Designing a minibinder for a GNAT family acetyltransferase

The surface our binder covers is an exposed strand edge and a neighbouring, charged helix on the target, an acetyltransferase of the GNAT family. Every structure and outcome here is computed, and none comes from an assay.

Target sequence: MPEGSRHGTARDVVMIAVLRPARLDECGVLDDICFRAKAHWGYDRAFMEAVRKQIRVTPDAIAEGRAWVALGADGKPGGVAQIDRLDAARADLALMFVAPEHMGTGMGRALFKKACEIARGLGASEMLIDSDPQAAGFYAAMGAQRIGAAPTGHAGRLLPRFSMALL

Starting binder, 83 residues: MSFPFEDDADASPFDIDYEGRPVDIRVYREDDPDDGPRVILEVFIESDGDVVEVFLEAPFDADDIPEEDLEAIARETAPFADR

Modelled complex:
């Protein structure tokens, strides 16, 4: 493209994501995103079936504004985050998934920023994250600190556990 | 190095009213350890009591984005609030 006098058009910026609260009629699409994103890490079939019910968006989270969707440039859901309350001071990043076709686009960073905002809105000073090992580098880069490992409840498998300070 | 999600109180240069709908834009820098510095535009659009947030990346250092460019971005992104 020749350098011209073009200023501020949509062509000069790249859309990363559109974030909004999730809707009840989207549970099926969002659950599919969670499953496909986790499967992308190469977990075996038995493990994926064992966790299927645990990586689902919950209606209560949607009703309370704790579940948010990221839309791609085509206006279709491409990512989802859900934050749950653990106690007065702590939140849990219950879901944090980006569909494989949207990985590496900045959508995950946008969703993580929103997740921290939601957790702060719940009154939490700390958000706990049980990360797939393949995503641990992402959370470290976002400023979360590795604090140990958490059980999955499946065959003794452990997940890296992080803590994100929200102050 | 600053936190990548630090709230920057000086990031929102103006409010734009688009078709009776408030639109606010924040422009800030984000320092990615892997990809280096990038400029993010965060567009906030009010719709039915919710705020829809549009994240965009500028192609260059955007320290000086003209107001007419920000208005054009607001027009391009506001329809996503109806999704």
């Amino acid at each position: 493209m020749p350098e011209g006098s073009r200023h501020g058009t949509a062509r000069d910026v790249v859309m990363i994501a559109v974030l909004r609260p999730a809707r009840l009629d989207e549970c099926g699409v969002l659950d599919d995103i969670c499953f496909r994103a986790k499967a992308h890490w190469g977990y075996d079939r038995a493990f994926m079936e064992a966790v299927r019910k645990q990586i689902r968006v919950t209606p209560d989270a949607i009703a309370e504004g704790r579940a948010w969707v990221a839309l791609g440039a085509d206006g279709k859901p491409g990512g989802v985050a859900q934050i749950d309350r653990l106690d007065a001071a702590r939140a849990d990043l219950a879901l944090m998934f980006v569909a494989p076709e949207h990985m590496g686009t900045g959508m995950g960073r946008a969703l993580f920023k929103k997740a921290c905002e939601i957790a702060r809105g719940l009154g939490a000073s700390e958000m706990l994250i049980d990360s797939d090992p393949q995503a641990a580098g992402f959370y470290a880069a976002m400023g979360a600190q590795r604090i140990g490992a958490a059980p999955t409840g499946h065959a003794g498998r452990l997940l890296p556990r992080f803590s994100m300070a929200l102050l | 190095m600053s936190f990548p999600f630090e709230d920057d109180a000086d990031a929102s240069p103006f409010d734009i009213d688009y078709e009776g709908r408030p639109v606010d834009i924040r422009v800030y820098r984000e320092d990615d350890p892997d990809d280096g510095p990038r400029v993010i535009l965060e567009v906030f659009i009010e719709s039915d009591g919710d705020v829809v947030e549009v994240f965009l990346e500028a192609p260059f250092d955007a320290d000086d984005i003209p107001e007419e460019d920000l208005e054009a971005i607001a027009r391009e992104t506001a329809p996503f609030a109806d999704r």

Target residues are always labelled as such; all others belong to the binder. At the start, E53, F55 and E57 in the binder's third strand form backbone hydrogen bonds along target V14 to L19, while F80 in the binder's helix rests on target M15 and V18. Each mutant is compared with its parent, the best design so far, which stays in place until something outperforms it.

Problem: I'm tempted to drop I40F+F80G. Would we miss a better binder?

Solution: No, predicted binding falls sharply. In the second strand, F40 reaches target I16 and R109, where isoleucine only grazed the former. But G80 gives up the helix's contact with target M15 and V18, and the binder shifts. Losing that ring, with glycine perhaps loosening the helix, may outweigh the gain.

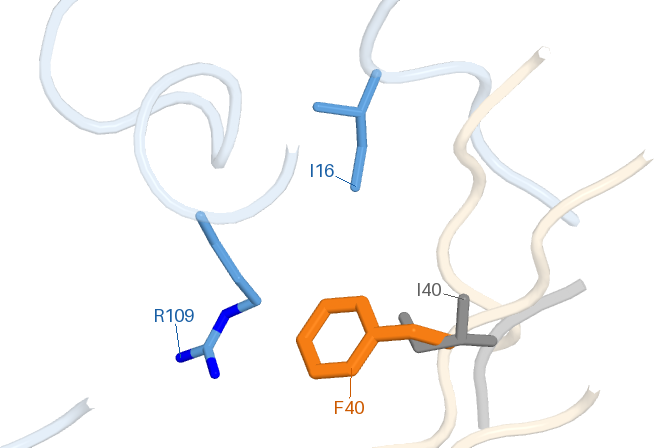
I40F beside target I16 and R109, with the old side chain gray, the new one orange and target residues blue. These views use one predicted model apiece and draw its polar contacts as dashes; a bond that most other predictions lack is treated as absent in the text.

Problem: Compared with the parent, does Y28E+E57L improve binding?

Solution: No, modelled binding declines. In the first strand, E28 turns a faint contact with target K113 into a salt bridge. L57 keeps the backbone bond to target V14 and the packing on target I16. However, the binder moves and R83 loses its hydrogen bond to target R23. An added salt bridge guarantees nothing.

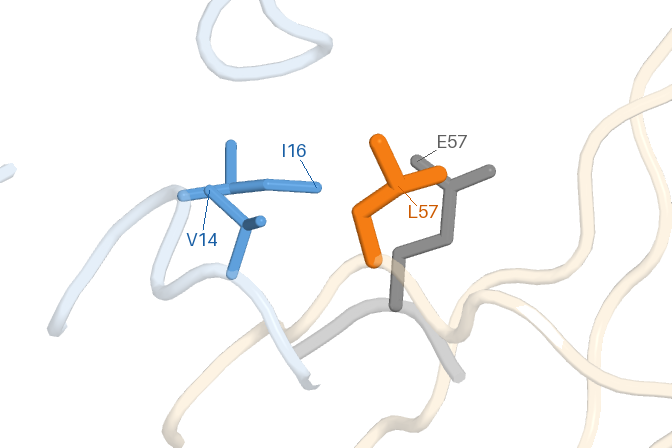
E57L with target V14 and I16.

Problem: Estimate whether E53W+F55M improves, impairs or maintains binding.

Solution: It is predicted to impair it. W53 spreads over target L19, K113, K114 and E117 but gives up a salt bridge to target K114. Where F55 lay against target L19, A110 and K113, methionine retains only the alanine. The pose changes, and the flexible chain plausibly fills this space less well than a ring.

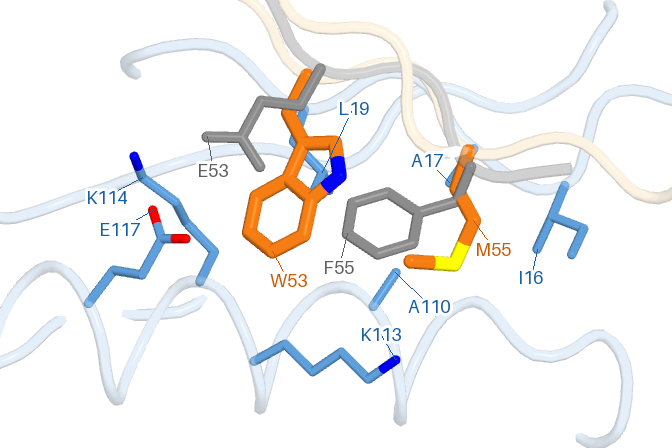
E53W+F55M among target L19, A110, K113, K114 and E117.

Problem: Would discarding E30R+E53H cost us a better binder?

Solution: No, computed binding is about the same. In the first strand, R30 replaces a salt bridge to target R109 with a like-charge pairing. H53 loses the bridge to target K114 but meets target W68. Either these bridges are dispensable or the new packing compensates.

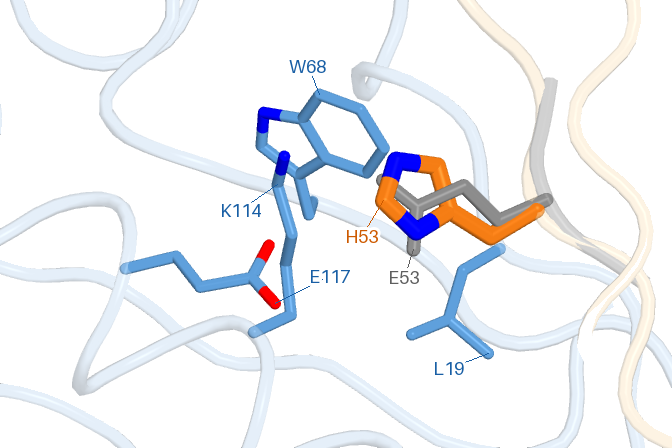
E53H with target L19, W68, K114 and E117.

Problem: Does D50M+E53K bind better than the parent?

Solution: No, it is predicted to bind far worse. In the parent's third strand, D50 brushes target P21 and E53 pairs with target K114. Lysine facing lysine could be repulsive, but the mutant cannot be placed reliably, so its contacts are unknown.

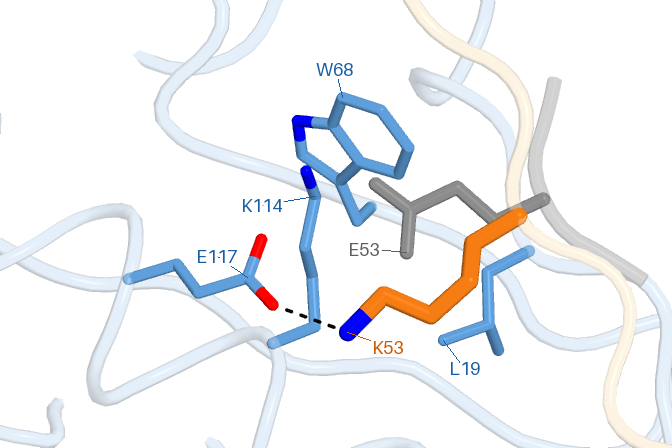
E53K with target L19, W68, K114 and E117.

Problem: Will E30R+D32E strengthen, weaken or preserve binding?

Solution: The prediction is much weaker binding. Both first-strand residues leave target R109, with R30 bridging to target E117 and E32 to target K113. In this shifted arrangement F80 loses target M15, suggesting that the new charge pairs come at the expense of the fit elsewhere.

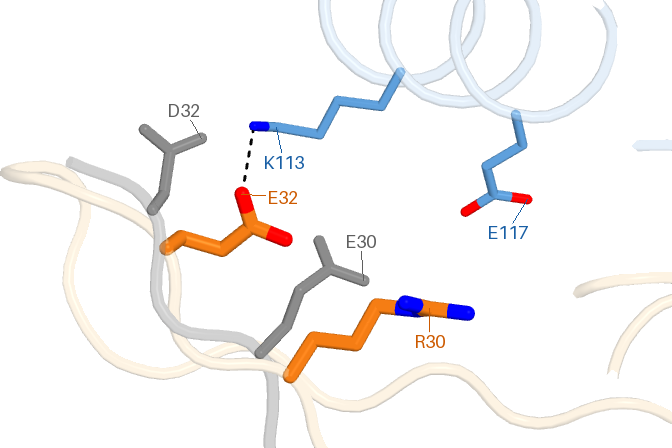
E30R+D32E with target K113 and E117, the old binder laid onto the new pose.

Problem: Suppose we skip E57F+P59S. Do we miss an improvement?

Solution: No, expected binding drops steeply. E57 had paired with target V14, and the loop residue P59 had leaned on target D12 and V13. No dependable pose emerges for the mutant. The strand's end may be disturbed, but we cannot single out either mutation.

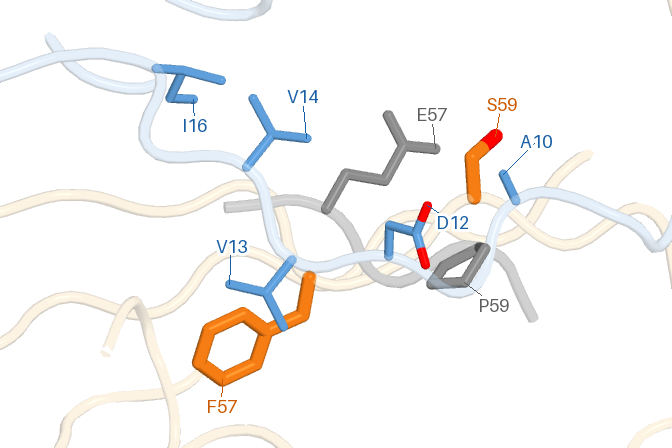
E57F+P59S with target D12, V13, V14 and I16.

Problem: Is F5L+E57N an advance on the parent?

Solution: No, predicted binding declines. N57 preserves the contacts with target V14 and I16, although it removes a charge. In the early loop, L5 loses the hold that phenylalanine had on target F112, K113 and M142, perhaps because leucine lacks the ring's reach.

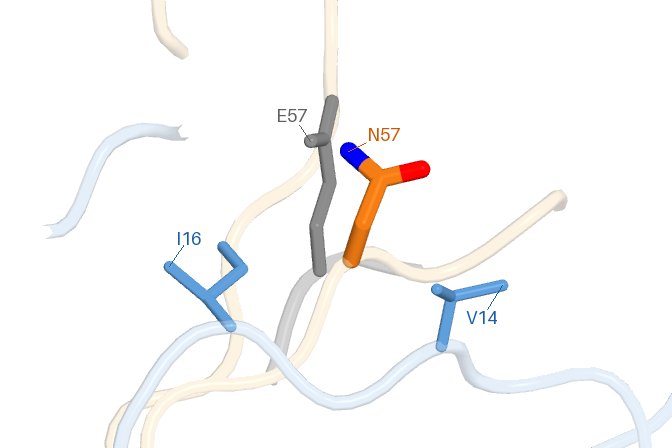
E57N with target V14 and I16.

Problem: Does P4A+Y28H help, hurt or leave binding alone?

Solution: It is expected to hurt. The loop residue P4 had skimmed target R109 and M142, and Y28 target K113; neither replacement keeps a stable contact. Such faint losses do not readily explain the result.

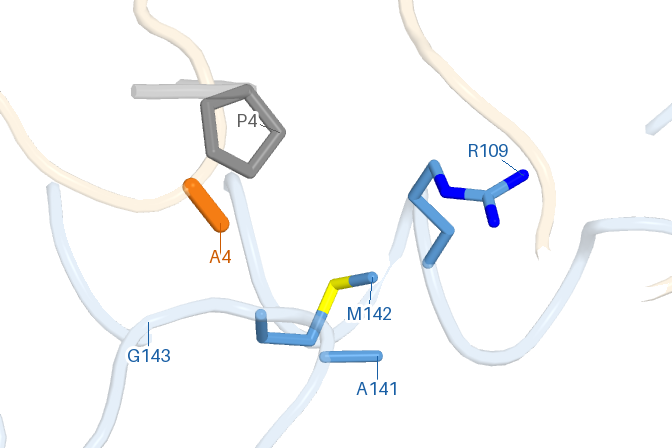
P4A with target R109, A141, M142 and G143.

Problem: I'm inclined to leave out Y28Q+A58L. Would we overlook a better binder?

Solution: Yes, keep it; predicted binding improves, and this becomes the parent. Q28 stays at the fringe of target K113. In the third strand, L58 settles against target D12 and V13, where alanine hardly reached the valine. That added nonpolar bulk probably helps, though the binder also shifts: E30 now bridges to target K113, V52 meets target R20, and F80 leaves target V18.

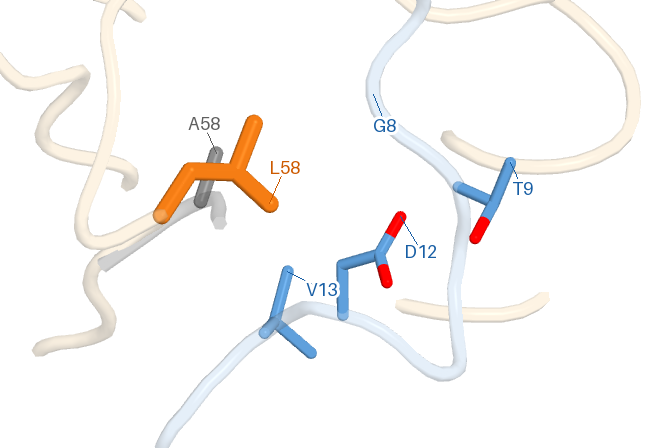
A58L with target G8, T9, D12 and V13.

Problem: Against this new parent, does P59N+T77Y improve binding?

Solution: Yes, modelled binding improves, and we carry both mutations forward. N59 makes a backbone hydrogen bond to target D12, which proline only grazed. Unlike proline, asparagine has a backbone NH, which may help extend the strand pairing. In the helix, Y77 covers target V13 and M15, where threonine had no lasting contact. Either change, or both, could be responsible.

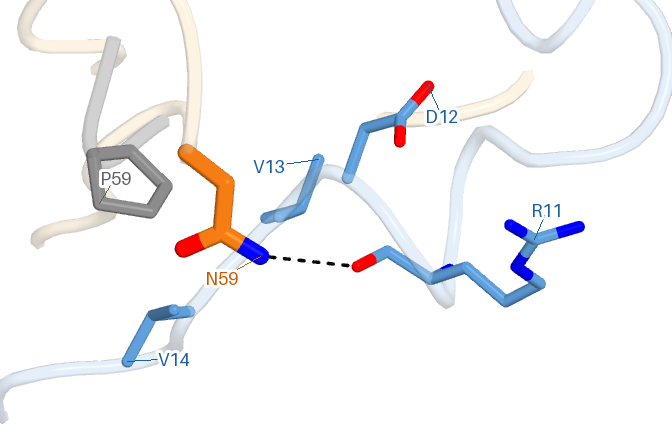
P59N with target R11, D12, V13 and V14.

Problem: Estimate the effect of Q28Y+E53V: better, worse or unchanged?

Solution: Far worse, by prediction. Y28 gains packing on target K113 and a hydrogen bond to target E117. V53 keeps its backbone bond but trades side-chain contacts with target L19 and K114 for target W68. As the binder moves, L56 and I73 lose target V13, which may be the greater cost, since the earlier H53 mutant tolerated losing the salt bridge.

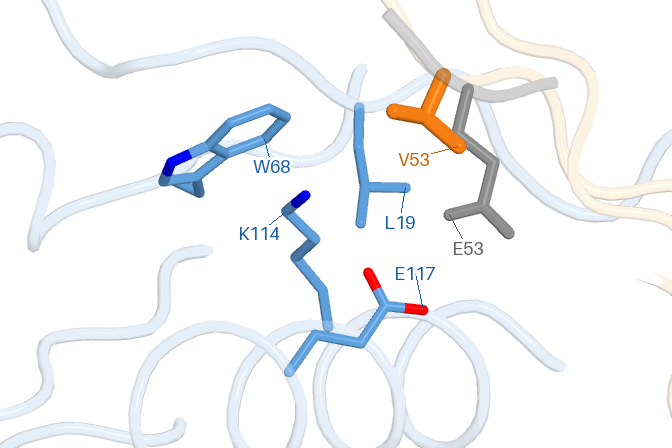
E53V with target L19, W68, K114 and E117.

Problem: If we set V51P+F60V aside, do we lose a better binder?

Solution: No, computed binding is about level, so the parent stays. In the third strand, P51 presses on target P21 and W68, improving on valine's light touch. In the loop, V60 surrenders phenylalanine's packing on target D12. Gain and loss may cancel.

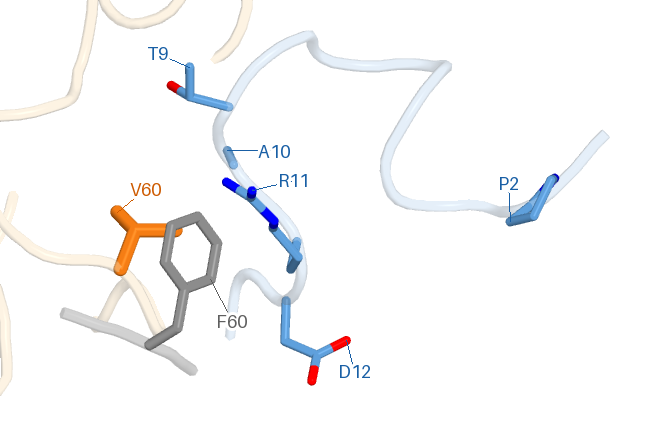
F60V with target T9, R11 and D12.

Problem: Can you tell me whether Q28Y+V51P outperforms the parent?

Solution: It does not; predicted binding is on a par. Y28 lies more closely against target K113, and P51 again meets target P21 and W68, without evident benefit. Because Q28Y is tolerated here, E53V looks the likelier cause of the earlier fall.

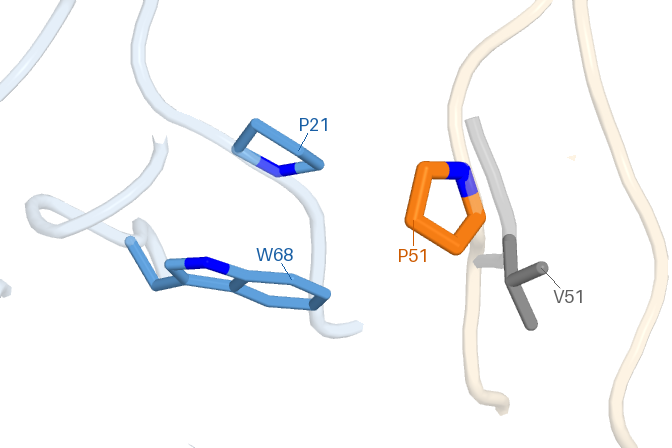
V51P with target P21 and W68.

Problem: Will D50N+Y77N improve, impair or maintain binding?

Solution: It is predicted to impair it severely. N50 lets go of target P21, while N77 keeps target V13 but loses target M15. The binder shifts, and packing on target I16 and L19 also suffers. A small polar side chain probably replaces tyrosine poorly on this nonpolar patch, though D50N may share the blame.

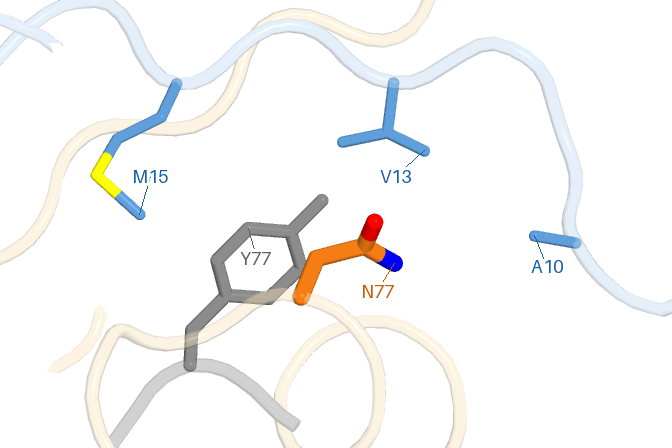
Y77N with target A10, V13 and M15.

Problem: Would dropping L58A+Y77T mean missing a better binder?

Solution: No, drop it; expected binding declines. Both positions revert to their starting residues. A58 scarcely reaches target V13, and T77 abandons target V13 and M15. This supports the value of bulk here without separating the two positions.

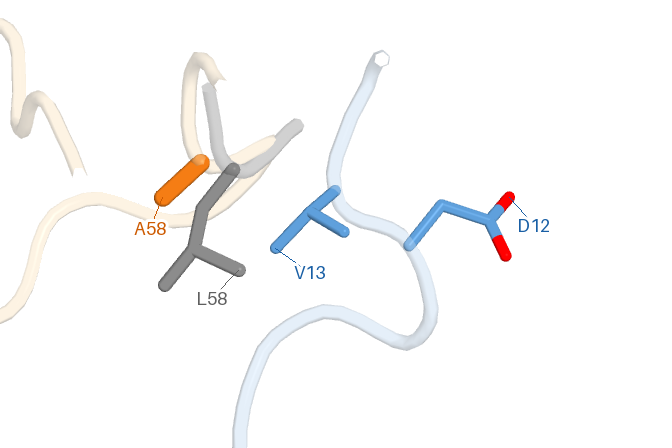
L58A with target D12 and V13.

Problem: Does R26K+R83F improve on the parent?

Solution: No, modelled binding is comparable. In the first strand, K26 loses a marginal contact with target E117. At the chain's end, F83 exchanges a hydrogen bond to the backbone of target A73 for packing on target M15, V18, L71, A73 and G75. The contacts do not explain why so much packing brings no gain.

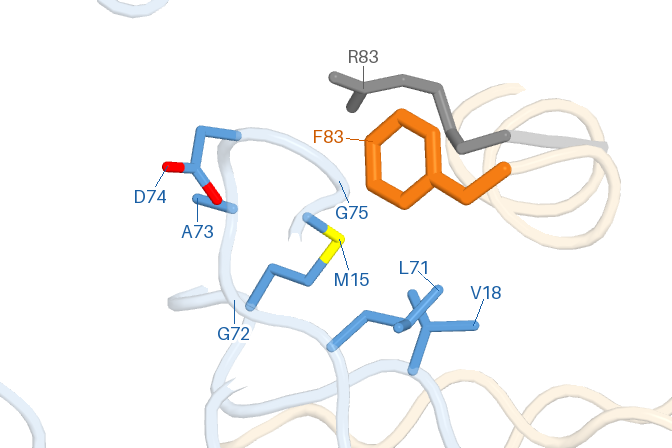
R83F with target M15, V18, L71, A73 and G75.

Problem: Should Q28F+V52G raise, lower or maintain binding?

Solution: Predicted binding is far lower. In the parent, Q28 sits at the edge of target K113 and V52 rests on target R20; the mutant has no trustworthy placement. Glycine removes that valine side chain and may destabilize the pairing strand, though F28 could also contribute.

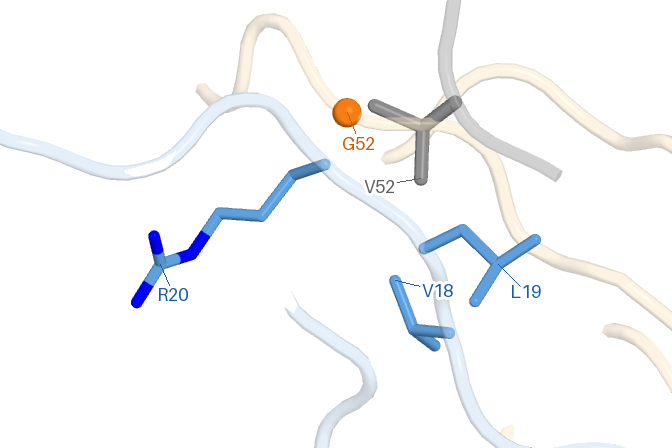
V52G with target V18, L19 and R20.

The best design overall is Y28Q+A58L+P59N+T77Y. It has a confidently modelled interface and is predicted to bind far better than the start.

Final sequence: MSFPFEDDADASPFDIDYEGRPVDIRVQREDDPDDGPRVILEVFIESDGDVVEVFLELNFDADDIPEEDLEAIAREYAPFADR

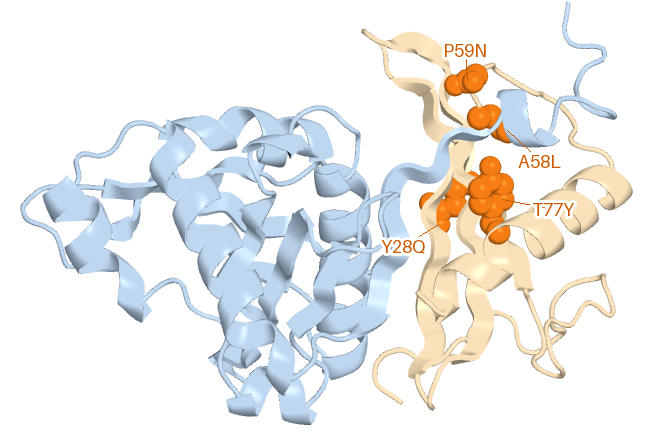
The final complex, with the target pale blue, the binder pale orange and side chains that differ from the start as orange spheres.

So what does this target want? The predictions favor a binder strand paired along target D12 to L19 through the backbones of positions 53, 55, 57 and 59. Around it they favor nonpolar bulk: an aromatic F55 between the target's strand and helix, and V54, L56, L58, I73, Y77 and F80 over the patch around target V13 and M15. Asparagine suits position 59, and glutamate remains the best-supported choice at 53 and 57, although histidine appears tolerated at 53.

Since the mutations come in pairs, the cautions are inferences. The predictions argue against glycine at 52 or 80, small side chains at 58 and 77, and lysine or valine at 53. They also give little reason to chase extra salt bridges or peripheral packing, especially when the binder slides away from target V13 and M15 as those contacts form.